# Nanobody Substitutions Across the Helical Face of an Acyl Carrier Protein

## Starting design and its placement

The target is acyl carrier protein from Hyphomicrobiales, a member of the family that carries growing acyl chains during fatty acid synthesis. The sequence may be one domain of it.

Target sequence: MNVREAVEDAMRQVFPSFTGPVPNELSAADVPGWDSFAHVRLMFEIESRLGCEIDVTQTYEFQDVGELMTHLAGLKHG

The binder is a nanobody, a single antibody domain that contacts its target mainly through three loops, CDR1 to CDR3.

Starting binder sequence: EVQLVESGGGLVQPGGSLRLSCAASDYLENIALAGWYRQAPGKGREFVAAIFRNGGTEYADSVKGRFTISRDNSKNTVYLQMNSLRAEDTAVYYCAAIEIRGRIYEYWGQGTQVTVSS

This is the structural model for those sequences.
Amino acid sequence: MNVREAVEDAMRQVFPSFTGPVPNELSAADVPGWDSFAHVRLMFEIESRLGCEIDVTQTYEFQDVGELMTHLAGLKHG
Amino acid sequence: EVQLVESGGGLVQPGGSLRLSCAASDYLENIALAGWYRQAPGKGREFVAAIFRNGGTEYADSVKGRFTISRDNSKNTVYLQMNSLRAEDTAVYYCAAIEIRGRIYEYWGQGTQVTVSS
Repeated sequence: MNVREAVEDAMRQVFPSFTGPVPNELSAADVPGWDSFAHVRLMFEIESRLGCEIDVTQTYEFQDVGELMTHLAGLKHG
Repeated sequence: EVQLVESGGGLVQPGGSLRLSCAASDYLENIALAGWYRQAPGKGREFVAAIFRNGGTEYADSVKGRFTISRDNSKNTVYLQMNSLRAEDTAVYYCAAIEIRGRIYEYWGQGTQVTVSS
């Protein structure tokens, strides 16, 4: 599963009301309910789909999904 | 089972301060995130503040500059210092935490009432 697929699938699971596209410019402000707790849940779901370890403390300051996906692409699979 | 217990709520005048505490009934080793939500009567629960394991913090825009979240690891306790309180801060405040140890564990307190009224 590639990074974009994993992020999109995880977002649909964590945010069940969110049915729109996931462009790179999408931010937490654009998605109702994307607070810090939802963010941790989201990272866990992405981690499960990619089979890598994500340090959530490195991901909570990203401006948008594009920055998140760039970070995830740089991770090594464990 | 771990229970989160909030304390420090009460009645204050506008412009006043309160400090909320949240303590776990047992030790939580792998806390990824702890924080606070609030719920006013007839409204949905809203995020207030969170502190990550590395000490990083996040705040709702409505409380930035007025509220400070902190953590005392030696006491396994999270605090919310609330300054410059306004009537719109009136709510039940809930402590929450996420622990990750092979899976996600979420813990919630029963809530503490904060009332800001002249």

Numbering runs sequentially along each chain and follows no antibody scheme. All structures here are computer models, and the effects on binding are predictions scored from those models, not measurements.

In the starting model, the nanobody sits across two helical stretches of the target. One carries Ser36, Phe37, Val40, Arg41 and Phe44; the other carries Val56, Thr57 and Tyr60. Asp35 lies in the loop just before the first. Binder Leu33 (CDR1), Ala96 and Ile98 (CDR3) cover the greasy part of the first helix around target Phe37, with Ile98 and Leu33 reaching Val40. Framework Tyr37 and Phe47 lie against Asp35 and Phe37, and Tyr37 also hydrogen-bonds to Asp35. In CDR2, Phe52, Asn54 and Glu58 face Ser36, Thr57 and Tyr60. At the other end, CDR3 residue Ile104 rests on Arg41 and Phe44, and Glu106 forms a salt bridge with Arg41.

## Substitutions

### p.Phe52Met with p.Glu106Tyr

This variant changes two binder loops. In CDR2, Phe52 lies against target Ser36 and Tyr60; in CDR3, Glu106 pairs its negative charge with Arg41. The double variant is predicted to bind more weakly than the starting design, which remains the current lead. The model gives no reliable placement for either new side chain. Methionine lacks the aromatic ring and tyrosine lacks the charge, so either loss could contribute, and the pair cannot be separated.

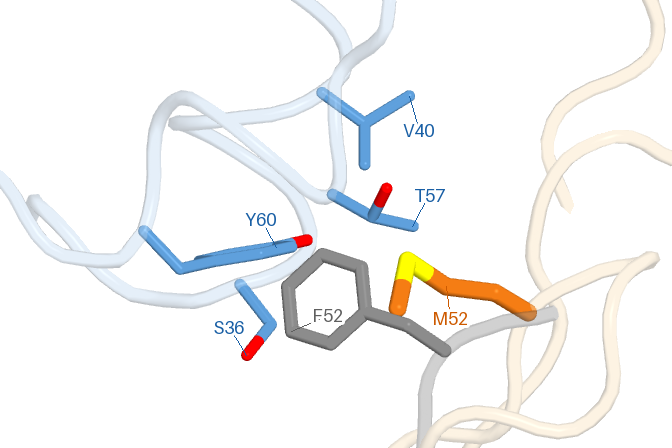
Close-up of p.Phe52Met with target Ser36, Val40, Thr57 and Tyr60; the old side chain is gray, the new one orange and the target's residues blue. Dashes in these pictures mark polar contacts in a single prediction; some don't hold up in repeat predictions, and the text doesn't count them.

### p.Ala50Phe with p.Arg103Leu

Ala50, in CDR2, makes only slight contact with target Ser36 and Phe37, and Arg103, in CDR3, just reaches Phe44. With both substitutions in place, the model shows a large predicted loss against the current lead, which stays unchanged. Neither new residue can be placed dependably. A bulky phenylalanine probably lacks room where a small alanine sat, though the arginine change may share the blame.

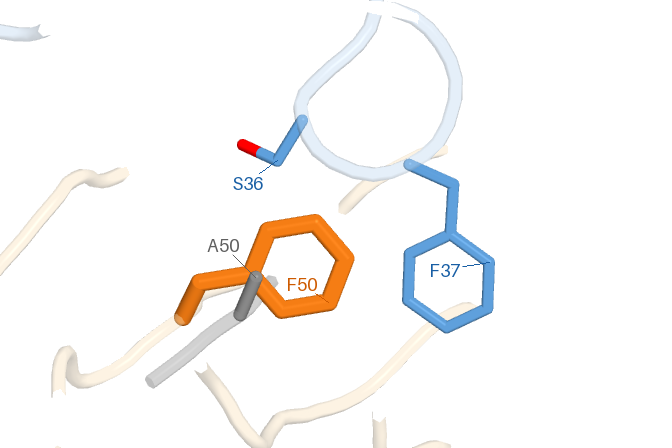
Close-up of p.Ala50Phe with target Ser36 and Phe37.

### p.Gly56Leu

Gly56 sits in CDR2 and grazes target Tyr60. Leucine offers a greasy side chain where glycine has none. Predicted binding is essentially level with the current lead, and the substitution is not carried forward. Leu56 does lie against Tyr60, and neighboring Glu58 gains a hydrogen bond to the same residue. The contacts do not explain why these additions bring no predicted gain.

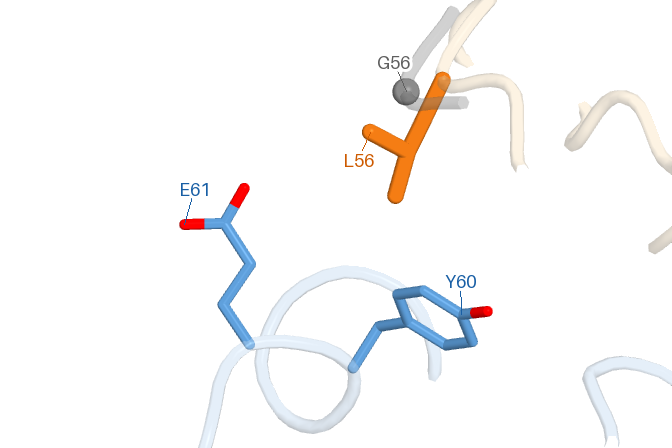
Close-up of p.Gly56Leu with target Tyr60 and Glu61.

### p.Gly56Thr

The same glycine, with its slight contact to target Tyr60, now becomes threonine, which is smaller than leucine and carries a hydroxyl. Again the prediction is roughly a tie, and the current lead is retained. Thr56 rests against Tyr60 but forms no hydrogen bond in the model. Contact with Tyr60 from this position seems to count for little by itself.

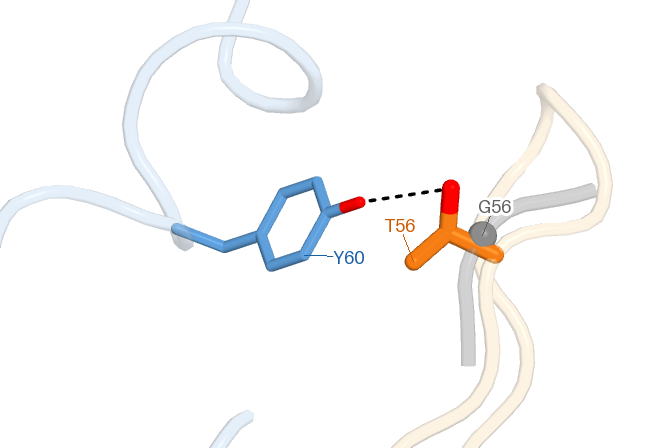
Close-up of p.Gly56Thr with target Tyr60.

### p.Gly35Thr

Gly35, in CDR1, lies close to target Phe37 but makes little contact with it. Threonine adds a branched side chain at this point. The variant is predicted to bind far more weakly, so the current lead keeps its glycine. No trustworthy position emerges for Thr35. The likely reason is crowding: there may be no space here for a side chain.

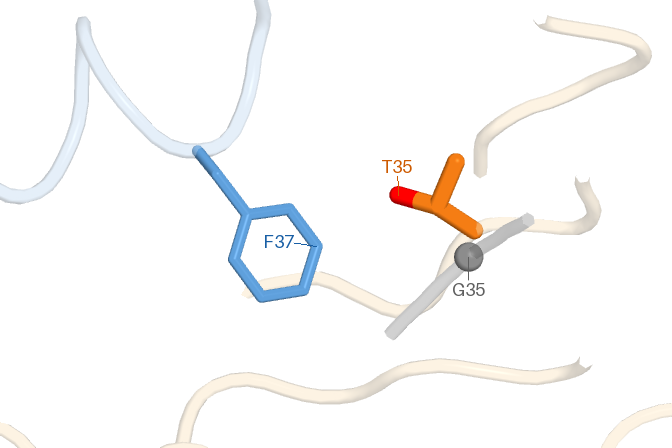
Close-up of p.Gly35Thr with target Phe37.

### p.Leu33Ile

Leu33, in CDR1, covers target Ser36, Phe37 and Val40. Isoleucine is equally greasy and has the same number of atoms, but it branches closer to the backbone. This variant is predicted to bind more tightly and becomes the current lead. Ile33 touches the same three target residues, while Ile100 in CDR3 newly meets Phe44. Since size and polarity are matched, side-chain shape is the probable difference.

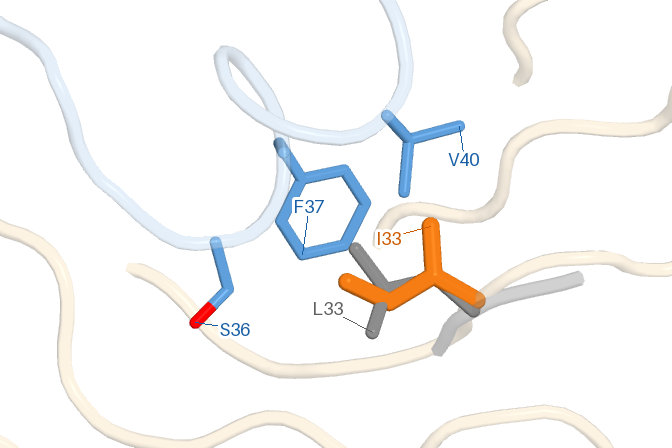
Close-up of p.Leu33Ile with target Ser36, Phe37 and Val40.

### p.Gly56Leu with p.Ile104Leu

Here leucine returns at CDR2 position 56, where glycine only brushes target Tyr60, and also replaces Ile104 in CDR3, which rests on Arg41 and Phe44. A predicted gain follows, and both substitutions enter the current lead. Leu56 now lies against Thr57 rather than Tyr60, and Leu104 keeps both of its predecessor's partners. Phe52 also reaches Thr57, and Asn54 hydrogen-bonds to it. The fuller contact around Thr57 may help, but the gain belongs to the pair, as neither change is tested alone in this background.

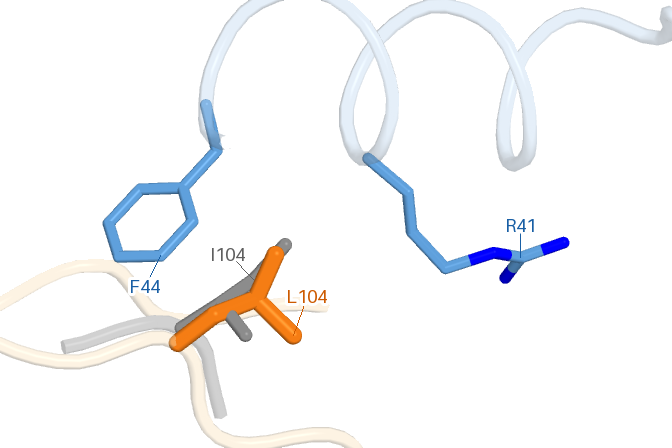
Close-up of p.Ile104Leu with target Arg41 and Phe44.

### p.Ile100Met

In the current lead, CDR3 residue Ile100 lies against target Phe44. Methionine is also greasy, but longer and unbranched. The model predicts weaker binding, so isoleucine stays. Met100 still touches Phe44, while Leu56 shifts from Thr57 to Tyr60. Methionine's greater flexibility may make it a less settled partner for the ring.

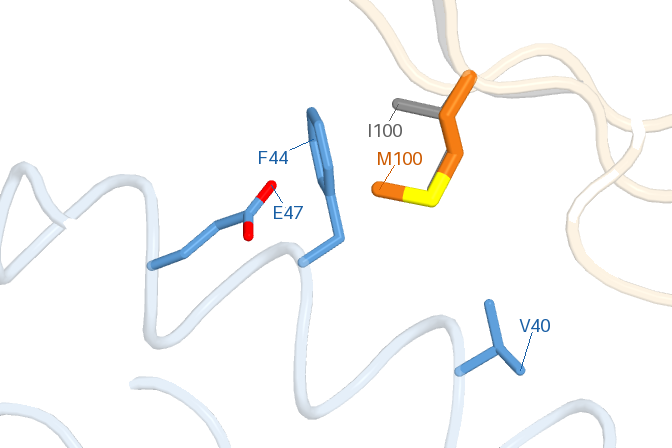
Close-up of p.Ile100Met with target Val40, Phe44 and Glu47.

### p.Glu106Asp

Glu106, in CDR3, holds its salt bridge with target Arg41. Aspartate carries the same negative charge on a side chain one carbon shorter. The predicted loss is large, and the current lead is unchanged. Remarkably, Asp106 still forms the salt bridge. Around it, however, Ile100 leaves Phe44, Leu104 leaves Arg41 and Phe52 leaves Val56, while Ala32 and Ile98 move onto Phe44. The shorter reach probably preserves the charge pair at the expense of the surrounding fit.

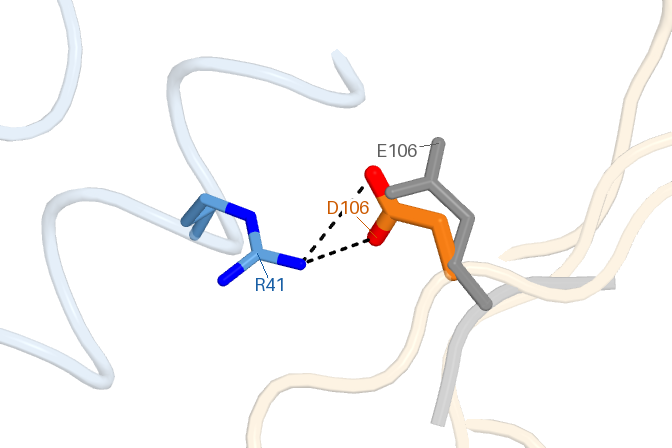
Close-up of p.Glu106Asp with target Arg41.

### p.Gly35Tyr with p.Leu104Trp

Two large aromatic residues are introduced: tyrosine at CDR1 position 35, where glycine lies near target Phe37, and tryptophan at CDR3 position 104, where leucine covers Arg41 and Phe44. Predicted binding drops sharply, and the current lead stands. Neither residue has a dependable placement. Excess bulk is a reasonable explanation, but its source could be either position or both.

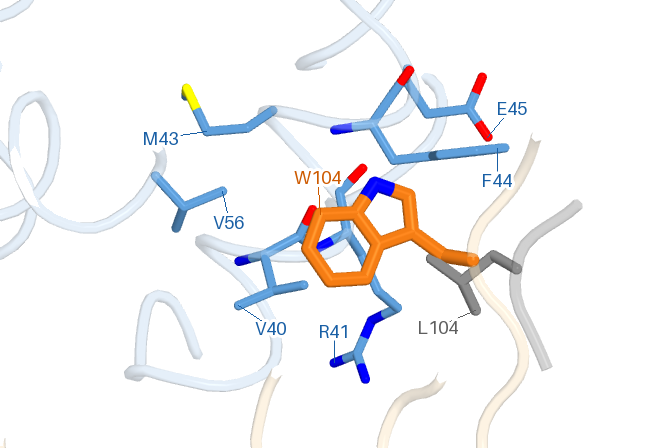
Close-up of p.Leu104Trp, with the variant laid onto the current lead's pose, showing target Val40, Arg41, Met43, Phe44, Glu45 and Val56.

### p.Ala96Tyr with p.Leu104Met

Both changes fall in CDR3. Ala96 sits on target Phe37, and Leu104 covers Arg41 and Phe44. Together the substitutions are predicted to bind more weakly, so neither is kept. Tyr96 stays on Phe37 and even adds a hydrogen bond to Arg41, and Met104 retains both of leucine's partners. Meanwhile, Phe52 loses Val56 and Asn54 loses its hydrogen bond to Thr57. The larger tyrosine may disturb the fit elsewhere, though the pairing prevents a firm assignment.

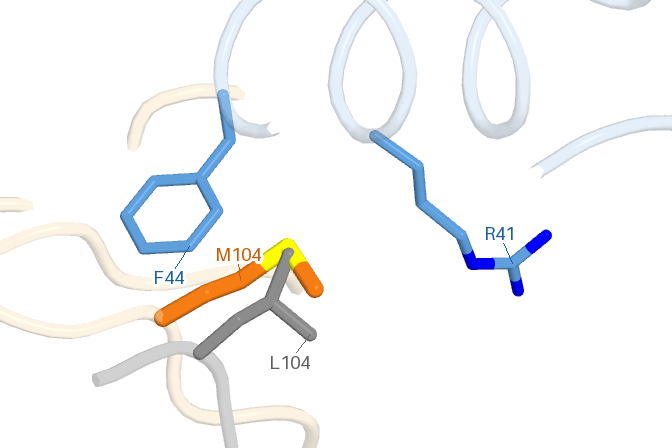
Close-up of p.Leu104Met with target Arg41 and Phe44.

### p.Gly102Arg

Gly102, in CDR3, is at the margin of contact with target Phe44. Arginine brings a long, positively charged side chain. The result is a large predicted loss, and glycine remains in the current lead. Arg102 finds no lasting partner on the target. Phe52 gives up Val56 and Thr57, Asn54 loses its hydrogen bond to Thr57, and Ala32, Ile98 and Leu56 pick up other contacts. Glycine allows a backbone freedom that other residues restrict, which may be what this loop needs.

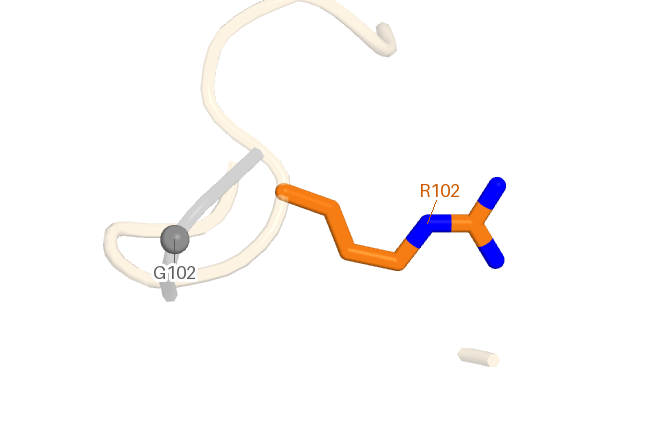
Close-up of p.Gly102Arg, with the old binder laid onto the new pose and no target residue close enough to be drawn.

### p.Ile33Leu

This variant restores the original leucine in CDR1, where Ile33 covers target Ser36, Phe37 and Val40. It is predicted to bind more weakly, so isoleucine is retained. Leu33 meets the same three residues, but Phe52 loses Val56. The reversal agrees with the earlier exchange at this position: shape, rather than greasiness, probably separates the two.

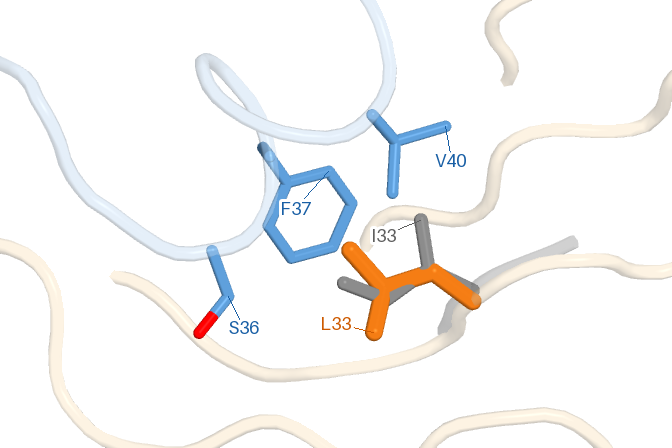
Close-up of p.Ile33Leu with target Ser36, Phe37 and Val40.

### p.Glu58Gln with p.Leu104Ile

Glu58, in CDR2, lies against target Tyr60, and Leu104, in CDR3, covers Arg41 and Phe44. Glutamine removes the negative charge at 58, while isoleucine restores the starting residue at 104. The combination shows a predicted loss, and the current lead is kept. Ile104 holds the same partners, whereas Gln58 makes only glancing contact with Ser36 and Tyr60. That weaker contact may matter, but the effect cannot be assigned to one change.

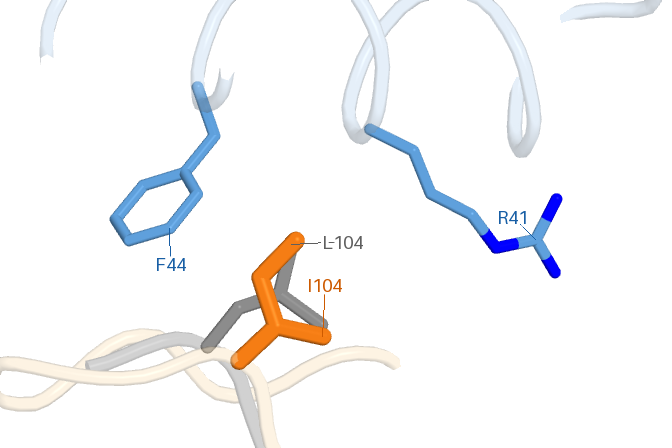
Close-up of p.Leu104Ile with target Arg41 and Phe44.

### p.Phe52Thr

In the current lead, CDR2 residue Phe52 spans target Ser36, Val40, Val56, Thr57 and Tyr60. Threonine is much smaller and partly polar. Weaker binding is predicted, so phenylalanine stays. Thr52 reaches only Tyr60. Glu58 gains hydrogen bonds to Ser36, to both its side chain and its backbone, but leaves Tyr60, and Leu56 swaps Thr57 for Tyr60. The new polar contacts probably do not replace the broad aromatic surface.

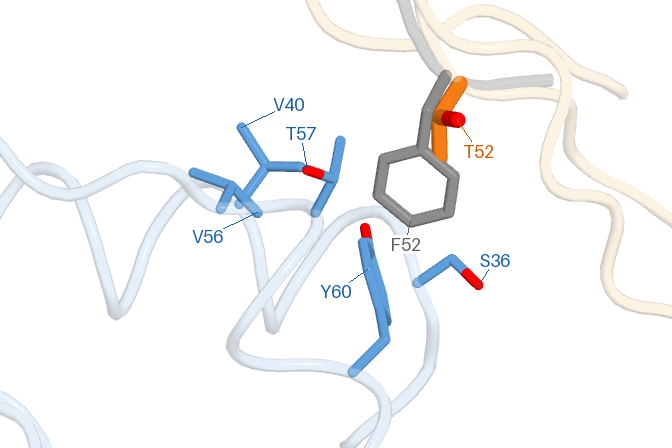
Close-up of p.Phe52Thr with target Ser36, Val40, Val56, Thr57 and Tyr60.

### p.Gly35Tyr with p.Leu56Gly

Tyrosine again replaces CDR1 Gly35, beside target Phe37, this time while CDR2 Leu56, which lies against Thr57, reverts to glycine. Predicted binding falls by a wide margin, leaving the current lead in place. Neither position yields a reliable contact. Crowding at 35 is the likelier cause, though the lost leucine may add to it.

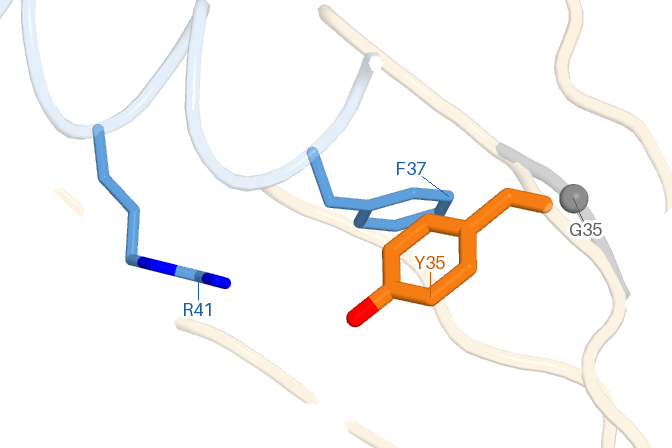
Close-up of p.Gly35Tyr, with the variant laid onto the current lead's pose, showing target Phe37 and Arg41.

### p.Glu58Thr

Glu58, in CDR2, lies against target Tyr60. Threonine is shorter and uncharged, with both a hydroxyl and a methyl group. The variant is predicted to bind more tightly and becomes the current lead. Thr58 keeps its contact with Tyr60 and adds a hydrogen bond to Ser36. A compact side chain that is part polar, part greasy plausibly suits this pair of neighbors.

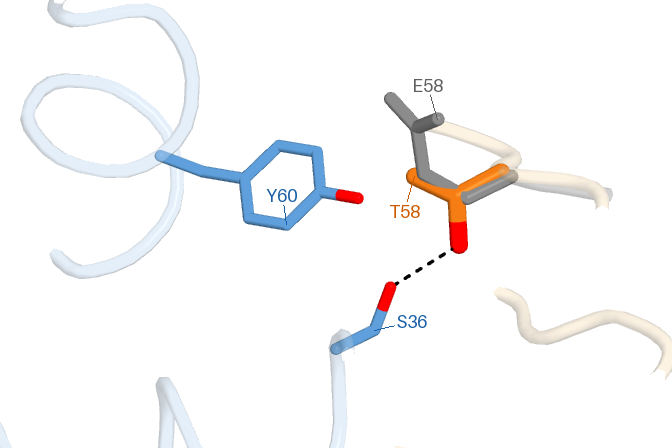
Close-up of p.Glu58Thr with target Ser36 and Tyr60.

### p.Gly102Ser

Gly102, in CDR3, has marginal contact with target Phe44. Serine adds only a small polar group. Even so, the predicted loss is large, and the current lead retains glycine. Ser102 has no lasting target contact. Arg103 gains Phe44 and a salt bridge with Glu47, but Ile100 leaves Phe44, Phe52 leaves Val56 and Leu56 moves from Thr57 to Tyr60. Because even a small side chain is unfavorable, lost glycine flexibility is a better explanation than bulk alone.

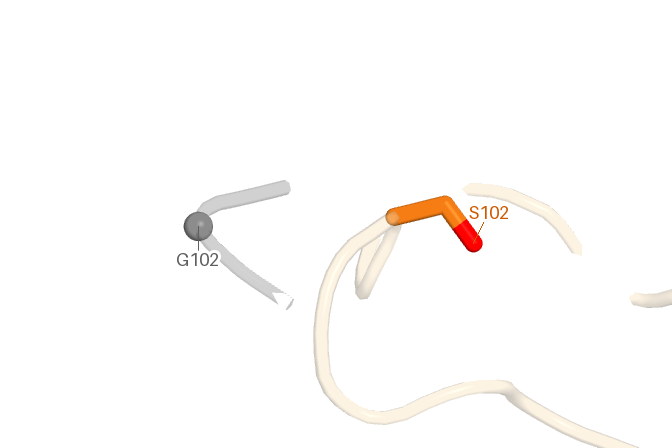
Close-up of p.Gly102Ser, with the old binder laid onto the new pose and no target residue close enough to be drawn.

## Final design

The best design combines p.Leu33Ile, p.Gly56Leu, p.Glu58Thr and p.Ile104Leu. It is predicted to bind far more tightly than the starting design, and its modeled interface is confident.

Final binder sequence: EVQLVESGGGLVQPGGSLRLSCAASDYLENIAIAGWYRQAPGKGREFVAAIFRNGLTTYADSVKGRFTISRDNSKNTVYLQMNSLRAEDTAVYYCAAIEIRGRLYEYWGQGTQVTVSS

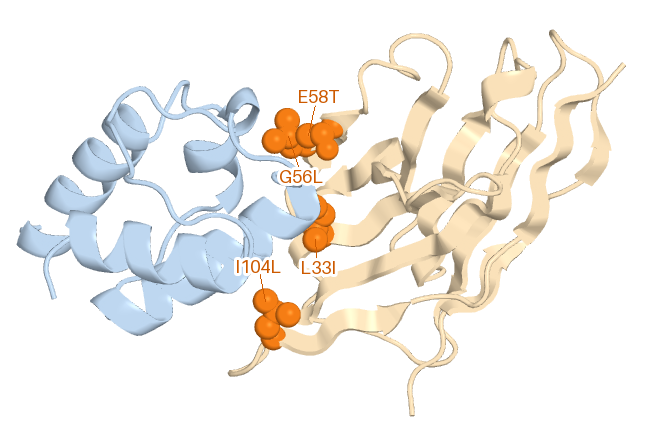
The whole final complex, with the target pale blue, the binder pale orange and the side chains that differ from the start shown as orange spheres.

## What this target wants from a binder

The predictions favor a greasy surface over the first helix, framed by a few well-placed polar contacts. Around target Phe37 and Val40, binder position 33 favors isoleucine over leucine in both directions tested. Ala96 and Ile98 complete this patch, and framework Tyr37 and Phe47 anchor its edge near Asp35.

Toward the second helix, position 52 favors a broad aromatic side chain: threonine is predicted to be weaker, and methionine also loses, though only alongside another change. Position 58 favors compact threonine, which serves both Ser36 and Tyr60. Leucine at 56 is neutral alone in the starting design and part of a gain when paired with Leu104, so its own value remains uncertain.

Near Arg41 and Phe44, the predictions favor glutamate at 106. Aspartate shows that keeping the charge pair is not enough; length matters too. Ile100 is preferred to methionine. Leu104 belongs to the best design, but every alternative there was tested with a second change.

The clearest things to avoid are side chains at Gly35 and Gly102. Threonine at 35 and both arginine and serine at 102 are each predicted to be strongly unfavorable alone. Larger residues at Ala50 and Ala96 also accompany losses, but only in pairs. More broadly, an added hydrogen bond or salt bridge is no guarantee of a predicted gain if it disturbs the packing around it.